# Shaping a nanobody against ribonuclease P protein

The target is the ribonuclease P protein component of Candidatus Legionella polyplacis: MYFFGKSRRIFKTKDFELVFRNSERMVVFCFILLFWKNLLGDTSRLGIVLSKRIIKKSCNRNNIKRLIKETFRLITFINNLDIVILVNAKIVGLSNQCVIYILNDVWKKIQKINI

The starting binder is a nanobody (VHH): EVQLVESGGGLVEAGGSLRLSCVASGLTFSDYNMAWFRQVPGQEREFVSHIYSIFSITYYADSVKGRFTISRDNAKNAMYLQMNELKPDDTAVYYCAAVDDRNLDVENPSNVDFWGQGTQVTVSS

Backbone model:
Amino acid sequence: MYFFGKSRRIFKTKDFELVFRNSERMVVFCFILLFWKNLLGDTSRLGIVLSKRIIKKSCNRNNIKRLIKETFRLITFINNLDIVILVNAKIVGLSNQCVIYILNDVWKKIQKINI
Amino acid sequence: EVQLVESGGGLVEAGGSLRLSCVASGLTFSDYNMAWFRQVPGQEREFVSHIYSIFSITYYADSVKGRFTISRDNAKNAMYLQMNELKPDDTAVYYCAAVDDRNLDVENPSNVDFWGQGTQVTVSS
Repeated sequence: MYFFGKSRRIFKTKDFELVFRNSERMVVFCFILLFWKNLLGDTSRLGIVLSKRIIKKSCNRNNIKRLIKETFRLITFINNLDIVILVNAKIVGLSNQCVIYILNDVWKKIQKINI
Repeated sequence: EVQLVESGGGLVEAGGSLRLSCVASGLTFSDYNMAWFRQVPGQEREFVSHIYSIFSITYYADSVKGRFTISRDNAKNAMYLQMNELKPDDTAVYYCAAVDDRNLDVENPSNVDFWGQGTQVTVSS
């Protein structure tokens, strides 16, 4: 994935724990965003938390993850952030179009954050 | 029958520390997000802190951030609250709360599936 390589993704357990313990928090409808300043500093990174207990079928989980990643990679941030997005049960039953609309609103709000 | 039993409350001087425990029985502990609330007589229950089942993700009310630390031990069916630098304003009954882990809105007391009976914390000046 040309625009979503390892430098744009949080995948180390230690990096997740850092965001989990020190983060600021934003809630936008079905999404909870946890975010903290990225000390290594050249791009914002994304981790996605989506429980099997919320969405049972893996194809549906993968679809939601794809929408999150595709909308994220297009965003330029004022400050580089480590961001973890958690998906709440309120997402169940929303169309892809609705999810994309909410995600674009999410990213517009967080891209301007200066911490 | 689900039971949440708090312990560790008591009287402490300002600047002191207490550690609260909540032991759960009658539920699959790893399926629950856990939270602490507190209540002063005549007021609504106030959110203090929560810890999600998934990845033990924590969150704190602004009034306690940096002073309180929540943790959980799924093997012991237990949640803990380490309270440092206690202030008289922290005086309250502290309640353990359990919320099904599919509900991430654990700050809302209306979403709580099970409550403990509470433990009194009193901070003298």

Residues are numbered sequentially along each chain, without an antibody numbering scheme. All structures and binding outcomes here come from computation rather than experiment.

The site combines hydrophobic target residues (Phe20, Ile32, Val49, Leu86) with basic ones (Arg25, Arg53). The nanobody's CDR2 loop rests against Phe20, Val49 and Leu86, while acidic residues in CDR1 and CDR3 meet the arginines. Each step tests one or two swaps against the current lead, the best design so far.

## 1. I57E/R102Y

This pair is predicted to impair binding, and yields no reliable pose. In the lead, the binder's Ile57 (CDR2) packs against target Phe20, and its Arg102 (CDR3) against target Arg53 and Ile54. Glutamate may suit that aromatic neighbor poorly, though either swap could be responsible.

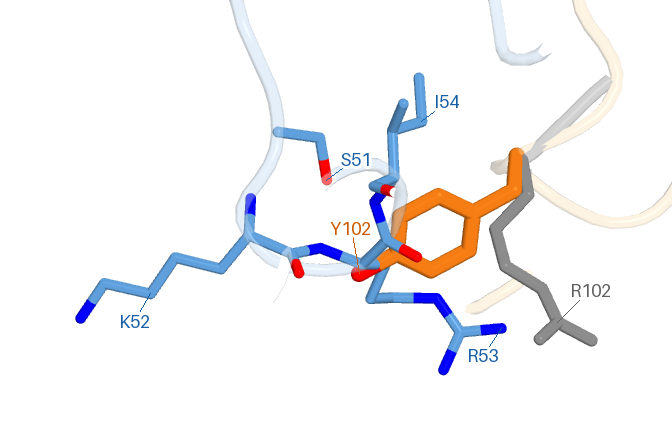
R102Y overlaid on the lead's pose near target Arg53 and Ile54, with the old side chain gray, the new one orange and target residues blue. The close-ups each come from a single predicted structure, whose polar contacts are dashed; a bond that most other predictions lack is treated as absent in the text.

## 2. D101E/R102D

These CDR3 swaps are predicted to destabilize the complex. The binder's Asp101 forms a salt bridge with target Arg53, while Arg102 puts a like charge beside it. Making both acidic looks complementary, yet the variant cannot be placed confidently, so reach and packing may matter alongside charge.

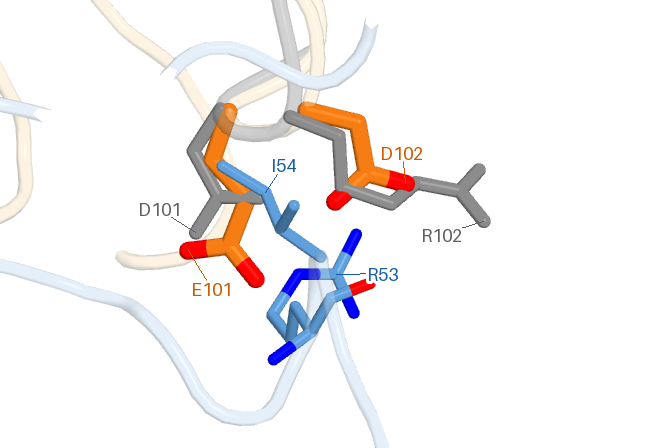
D101E/R102D overlaid on the lead's pose beside target Arg53 and Ile54.

## 3. D101P/L104H

Binding is predicted to suffer, and no dependable pose emerges. Proline removes the charge that pairs with target Arg53. Histidine brings polarity to CDR3 position 104, where leucine nestles against target Ile32, Leu86 and Asn88. Either could be costly.

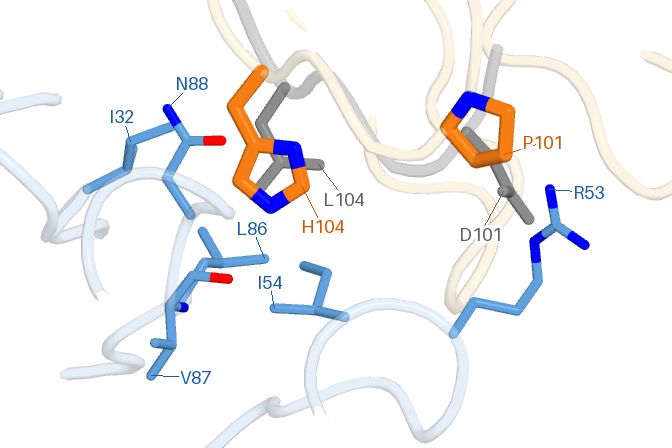
D101P/L104H overlaid on the lead's pose near target Ile32, Arg53 and Leu86.

## 4. R102E/L104T

The prediction is a less stable complex, with an uncertain pose. Glutamate could relieve repulsion from target Arg53, but threonine is shorter and more polar than leucine and may cover target Ile32 and Leu86 less well.

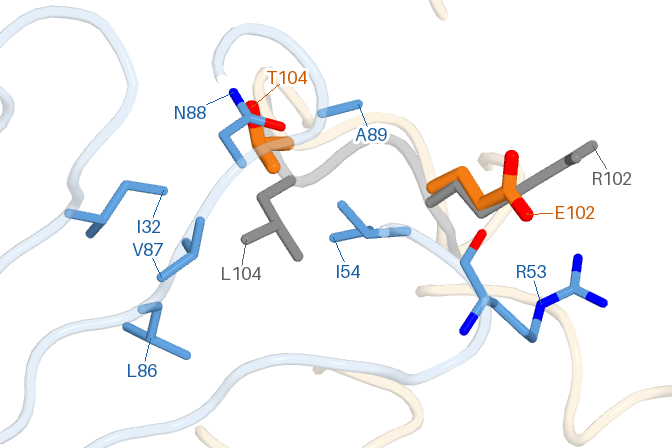
R102E/L104T overlaid on the lead's pose near target Ile32, Arg53 and Leu86.

## 5. I57R/D101Y

Together these swaps are predicted to impair binding. One puts a charge at the hydrophobic contact with target Phe20, and the other removes a charge paired with target Arg53. No reliable pose shows what replaces those interactions.

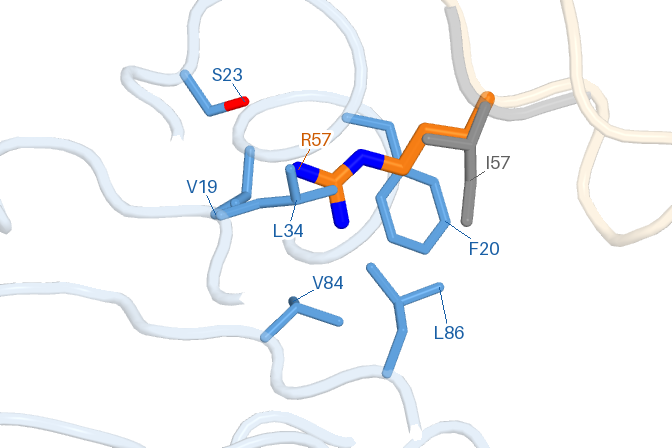
I57R overlaid on the lead's pose near target Phe20, Val84 and Leu86.

## 6. L104R

On its own, L104R is predicted to destabilize the complex, leaving its geometry unresolved. Leucine's partners, target Ile32 and Leu86, offer no countercharge for arginine. A preference for a nonpolar side chain would fit this result and the histidine and threonine variants.

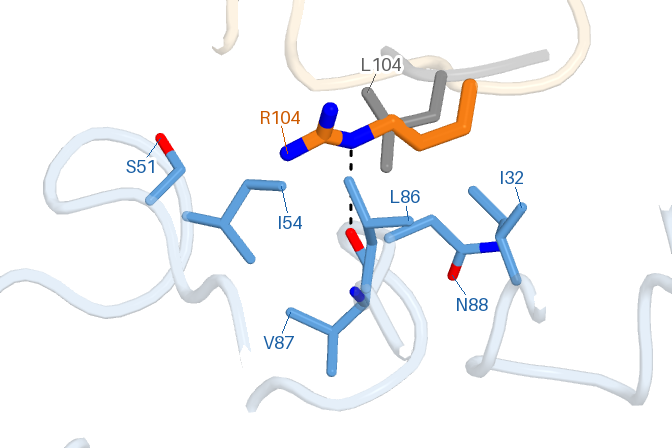
L104R near target Ile32, Leu86 and Asn88.

## 7. S30E/Y52R

This combination is predicted to impair binding, and no convincing pose is found. The binder's Ser30 (CDR1) has no steady contact, whereas Tyr52 (CDR2) leans on target Leu86. Trading that ring for a charge is a plausible cause, though untested alone.

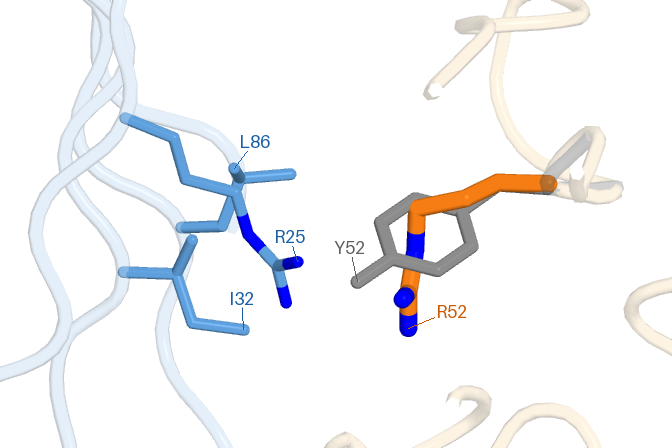
Y52R overlaid on the lead's pose near target Arg25, Ile32 and Leu86.

## 8. T58V/E107Y

These swaps are predicted to stabilize the complex, and the variant becomes the current lead. In CDR2, Thr58 only grazes target Phe20, whereas Val58 makes a backbone-to-backbone hydrogen bond with it and packs against target Arg21. In CDR3, Tyr107 replaces a salt bridge to target Arg25 with packing, a role that suits an aromatic ring beside arginine's flat guanidinium group.

The binder's framework Lys65 also gains a hydrogen bond to the backbone of target Ser23. This step cannot divide the credit between the swaps.

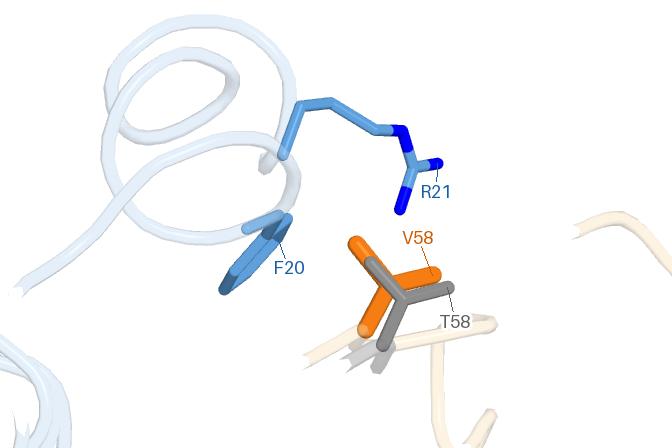
T58V beside target Phe20 and Arg21.

## 9. N103I/Y107E

A large loss of binding is predicted, with no trustworthy pose. Position 107 returns to glutamate, giving up the ring against target Arg25. The binder's Asn103 has no steady target contact, but replacing it could alter the shape of CDR3.

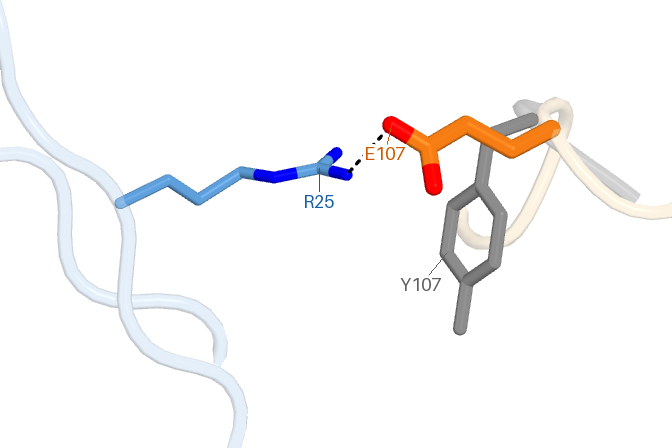
Y107E beside target Arg25.

## 10. V58T/N111D

This pair is predicted to improve binding and is carried forward. The restored Thr58 hydrogen-bonds to the backbone of target Phe20, and the binder's Tyr59 gains packing against target Leu34. Position 111 in CDR3 has no steady contact before or after, so the contacts cannot explain any contribution from aspartate. Valine at 58 is evidently dispensable in this background.

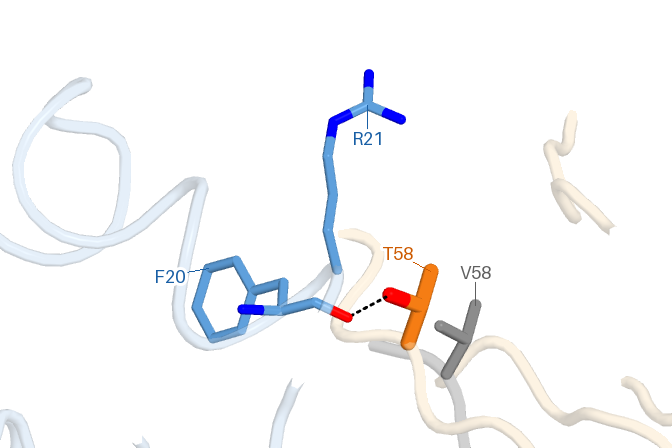
V58T beside target Phe20 and Arg21.

## 11. D31V/R102W

The complex is predicted to be strongly destabilized, and the binder has no clear placement. Valine cannot keep the salt bridge from CDR1 Asp31 to target Arg53, and tryptophan may crowd the space beside target Arg53 and Ile54.

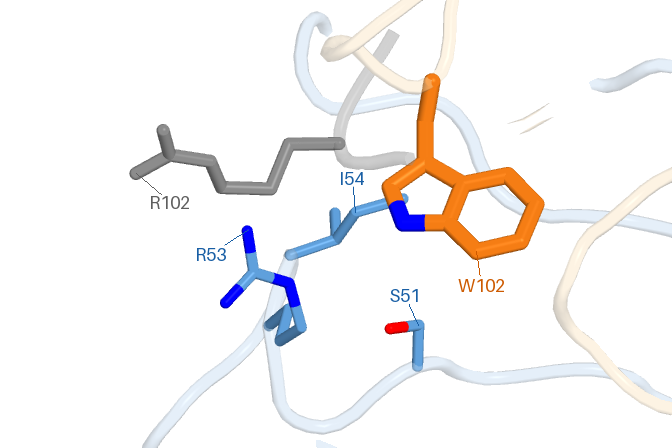
R102W overlaid on the lead's pose near target Ser51, Arg53 and Ile54.

## 12. Y52R/Y59R

Two new arginines are predicted to impair binding severely, with no reliable pose. The CDR2 rings they replace cover target Leu86 (Tyr52) and target Glu24, Arg25 and Leu34 (Tyr59). Lost packing and repulsion from Arg25 are both plausible costs.

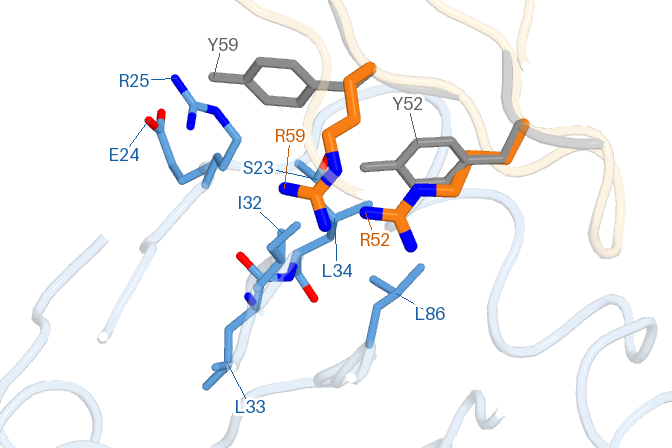
Y52R/Y59R overlaid on the lead's pose near target Arg25, Leu34 and Leu86.

## 13. F55L

This single swap is predicted to stabilize the complex, giving a new lead. The binder's Phe55 (CDR2), initially against target Phe20 and Val49, by now rests on target Phe11. Leu55 contacts target Met1 instead. A smaller, flexible hydrophobic side chain may fit this spot more easily.

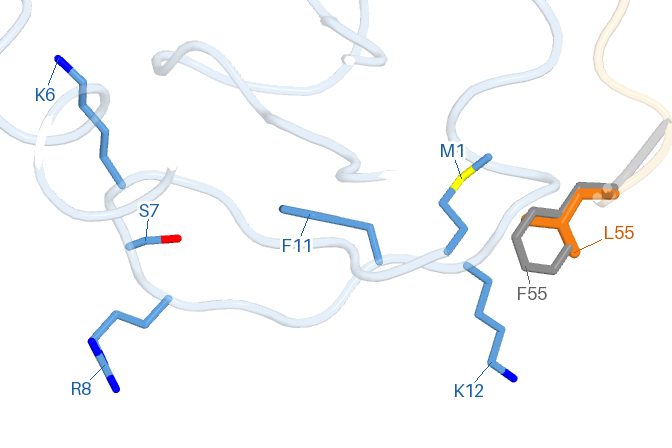
F55L near target Met1 and Phe11.

## 14. D101E/D105F

Predicted binding falls sharply, and the pose is undetermined. In the lead, CDR3 Asp105 hydrogen-bonds to target Asn88 and forms a salt bridge with target Lys90. Phenylalanine's side chain can do neither. Glutamate at 101 keeps the charge but may misplace it relative to target Arg53.

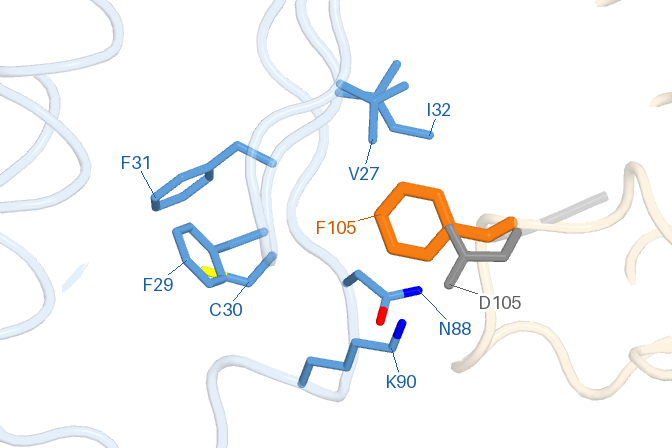
D105F near target Ile32, Asn88 and Lys90.

## 15. T58F/Y59W

These larger side chains are predicted to destabilize the complex greatly. Phe58 packs against target Phe20 and Arg21 but lacks threonine's hydrogen bond. Trp59 keeps tyrosine's partners and adds target Ser23.

Elsewhere, the binder's Ile57 gains target Leu86, but Leu55 and Ile57 both lose target Met1, and Lys65 loses its packing on target Asn22. The added bulk seems to shift CDR2, so new local contacts need not mean a better interface.

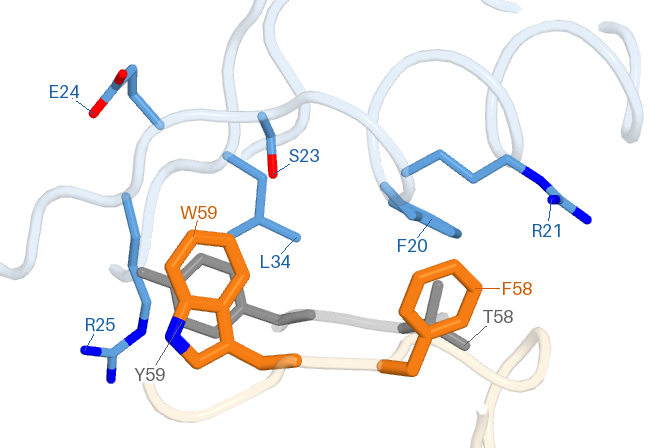
T58F/Y59W near target Phe20, Arg21, Arg25 and Leu34.

## 16. L55P

Proline here is predicted to impair binding substantially. Leucine's contact with target Met1 disappears, and nothing steady replaces it. The binder's Ile57 also loses Met1, its Ile54 leaves target Val49 and Ser51, and its Asp62 approaches the like-charged target Glu24. Proline's constrained backbone probably reshapes the loop.

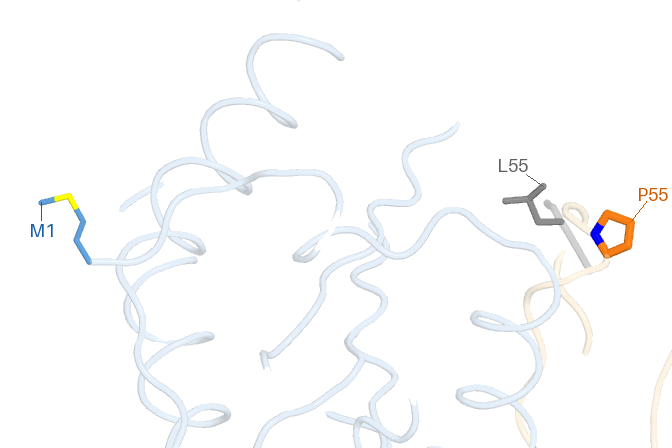
L55P near target Met1.

## 17. R102S/Y107D

The predicted result is a much less stable complex, without a credible pose. Serine gives up the long side chain lying against target Arg53 and Ile54, and aspartate removes the ring against target Arg25. As in step 9, a variant with an acid at 107 fares badly, but again a second swap clouds the cause.

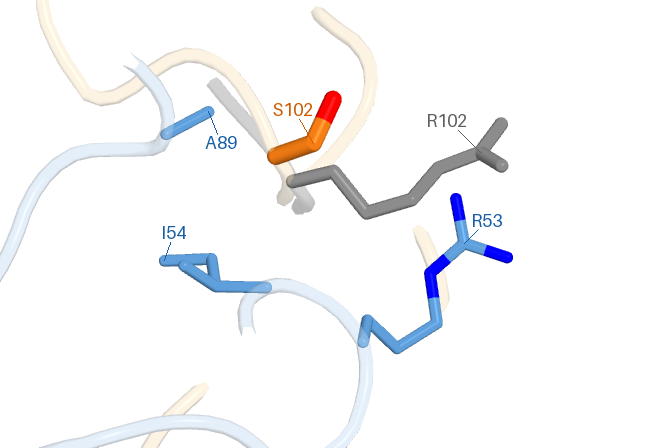
R102S near target Arg53, Ile54 and Ala89.

## 18. D101Y

Alone, D101Y is predicted to impair binding greatly, and no dependable pose remains. Tyrosine cannot reproduce aspartate's salt bridge to target Arg53. Since variants with glutamate or proline also fare worse, this position probably favors a short acidic side chain.

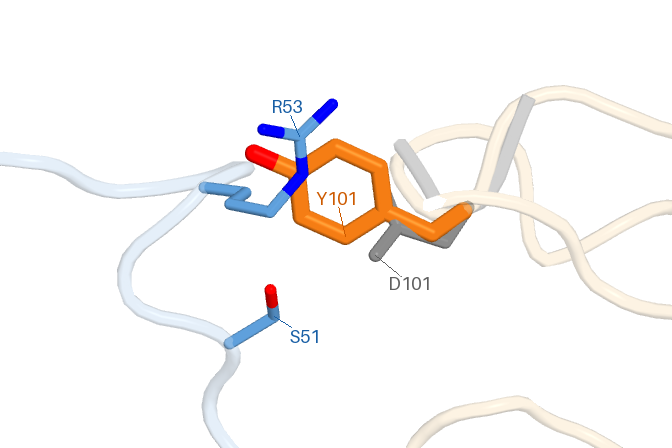
D101Y overlaid on the lead's pose near target Ser51 and Arg53.

## What the target asks of a binder

The best design comes from step 13 and carries F55L/E107Y/N111D: EVQLVESGGGLVEAGGSLRLSCVASGLTFSDYNMAWFRQVPGQEREFVSHIYSILSITYYADSVKGRFTISRDNAKNAMYLQMNELKPDDTAVYYCAAVDDRNLDVYNPSDVDFWGQGTQVTVSS

It is predicted to bind far better than the starting nanobody, with moderate confidence in the modelled interface.

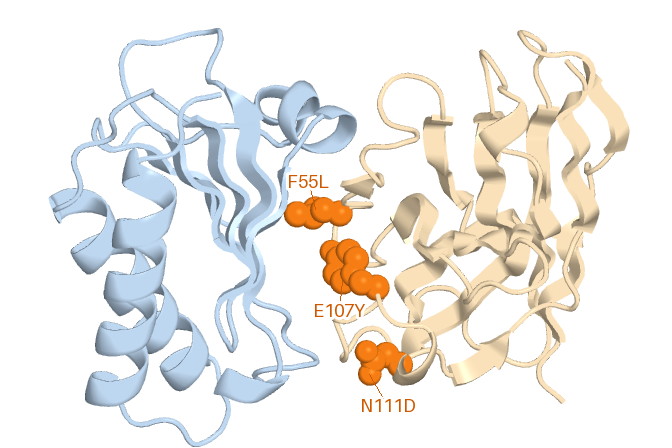
The final complex, with the target pale blue, the binder pale orange and side chains that differ from the start as orange spheres.

The predictions favor acidic side chains facing the target's basic residues: binder Asp31, Asp100 and Asp101 around Arg53, and Asp105 at Lys90 and Asn88. Target Arg25 appears well served by the ring of Tyr107, although that swap is never isolated. The binder's Arg102 stays despite its like charge, since every replacement, always tested with another swap, fares worse.

On the nonpolar surface, the predictions favor binder Leu104 against target Ile32 and Leu86, Tyr52 against Leu86, and Ile54, Leu55 and Ile57 across Met1, Phe20 and Val49. A compact Thr58 reaches the backbone of target Phe20, and Tyr59 covers target Arg25 and Leu34.

Single swaps argue most directly against arginine at 104, proline at 55 and tyrosine at 101. Paired swaps also caution against charges at 52, 57 and 59, extra bulk at 58 and 59, and losing the aspartates at 31 and 105.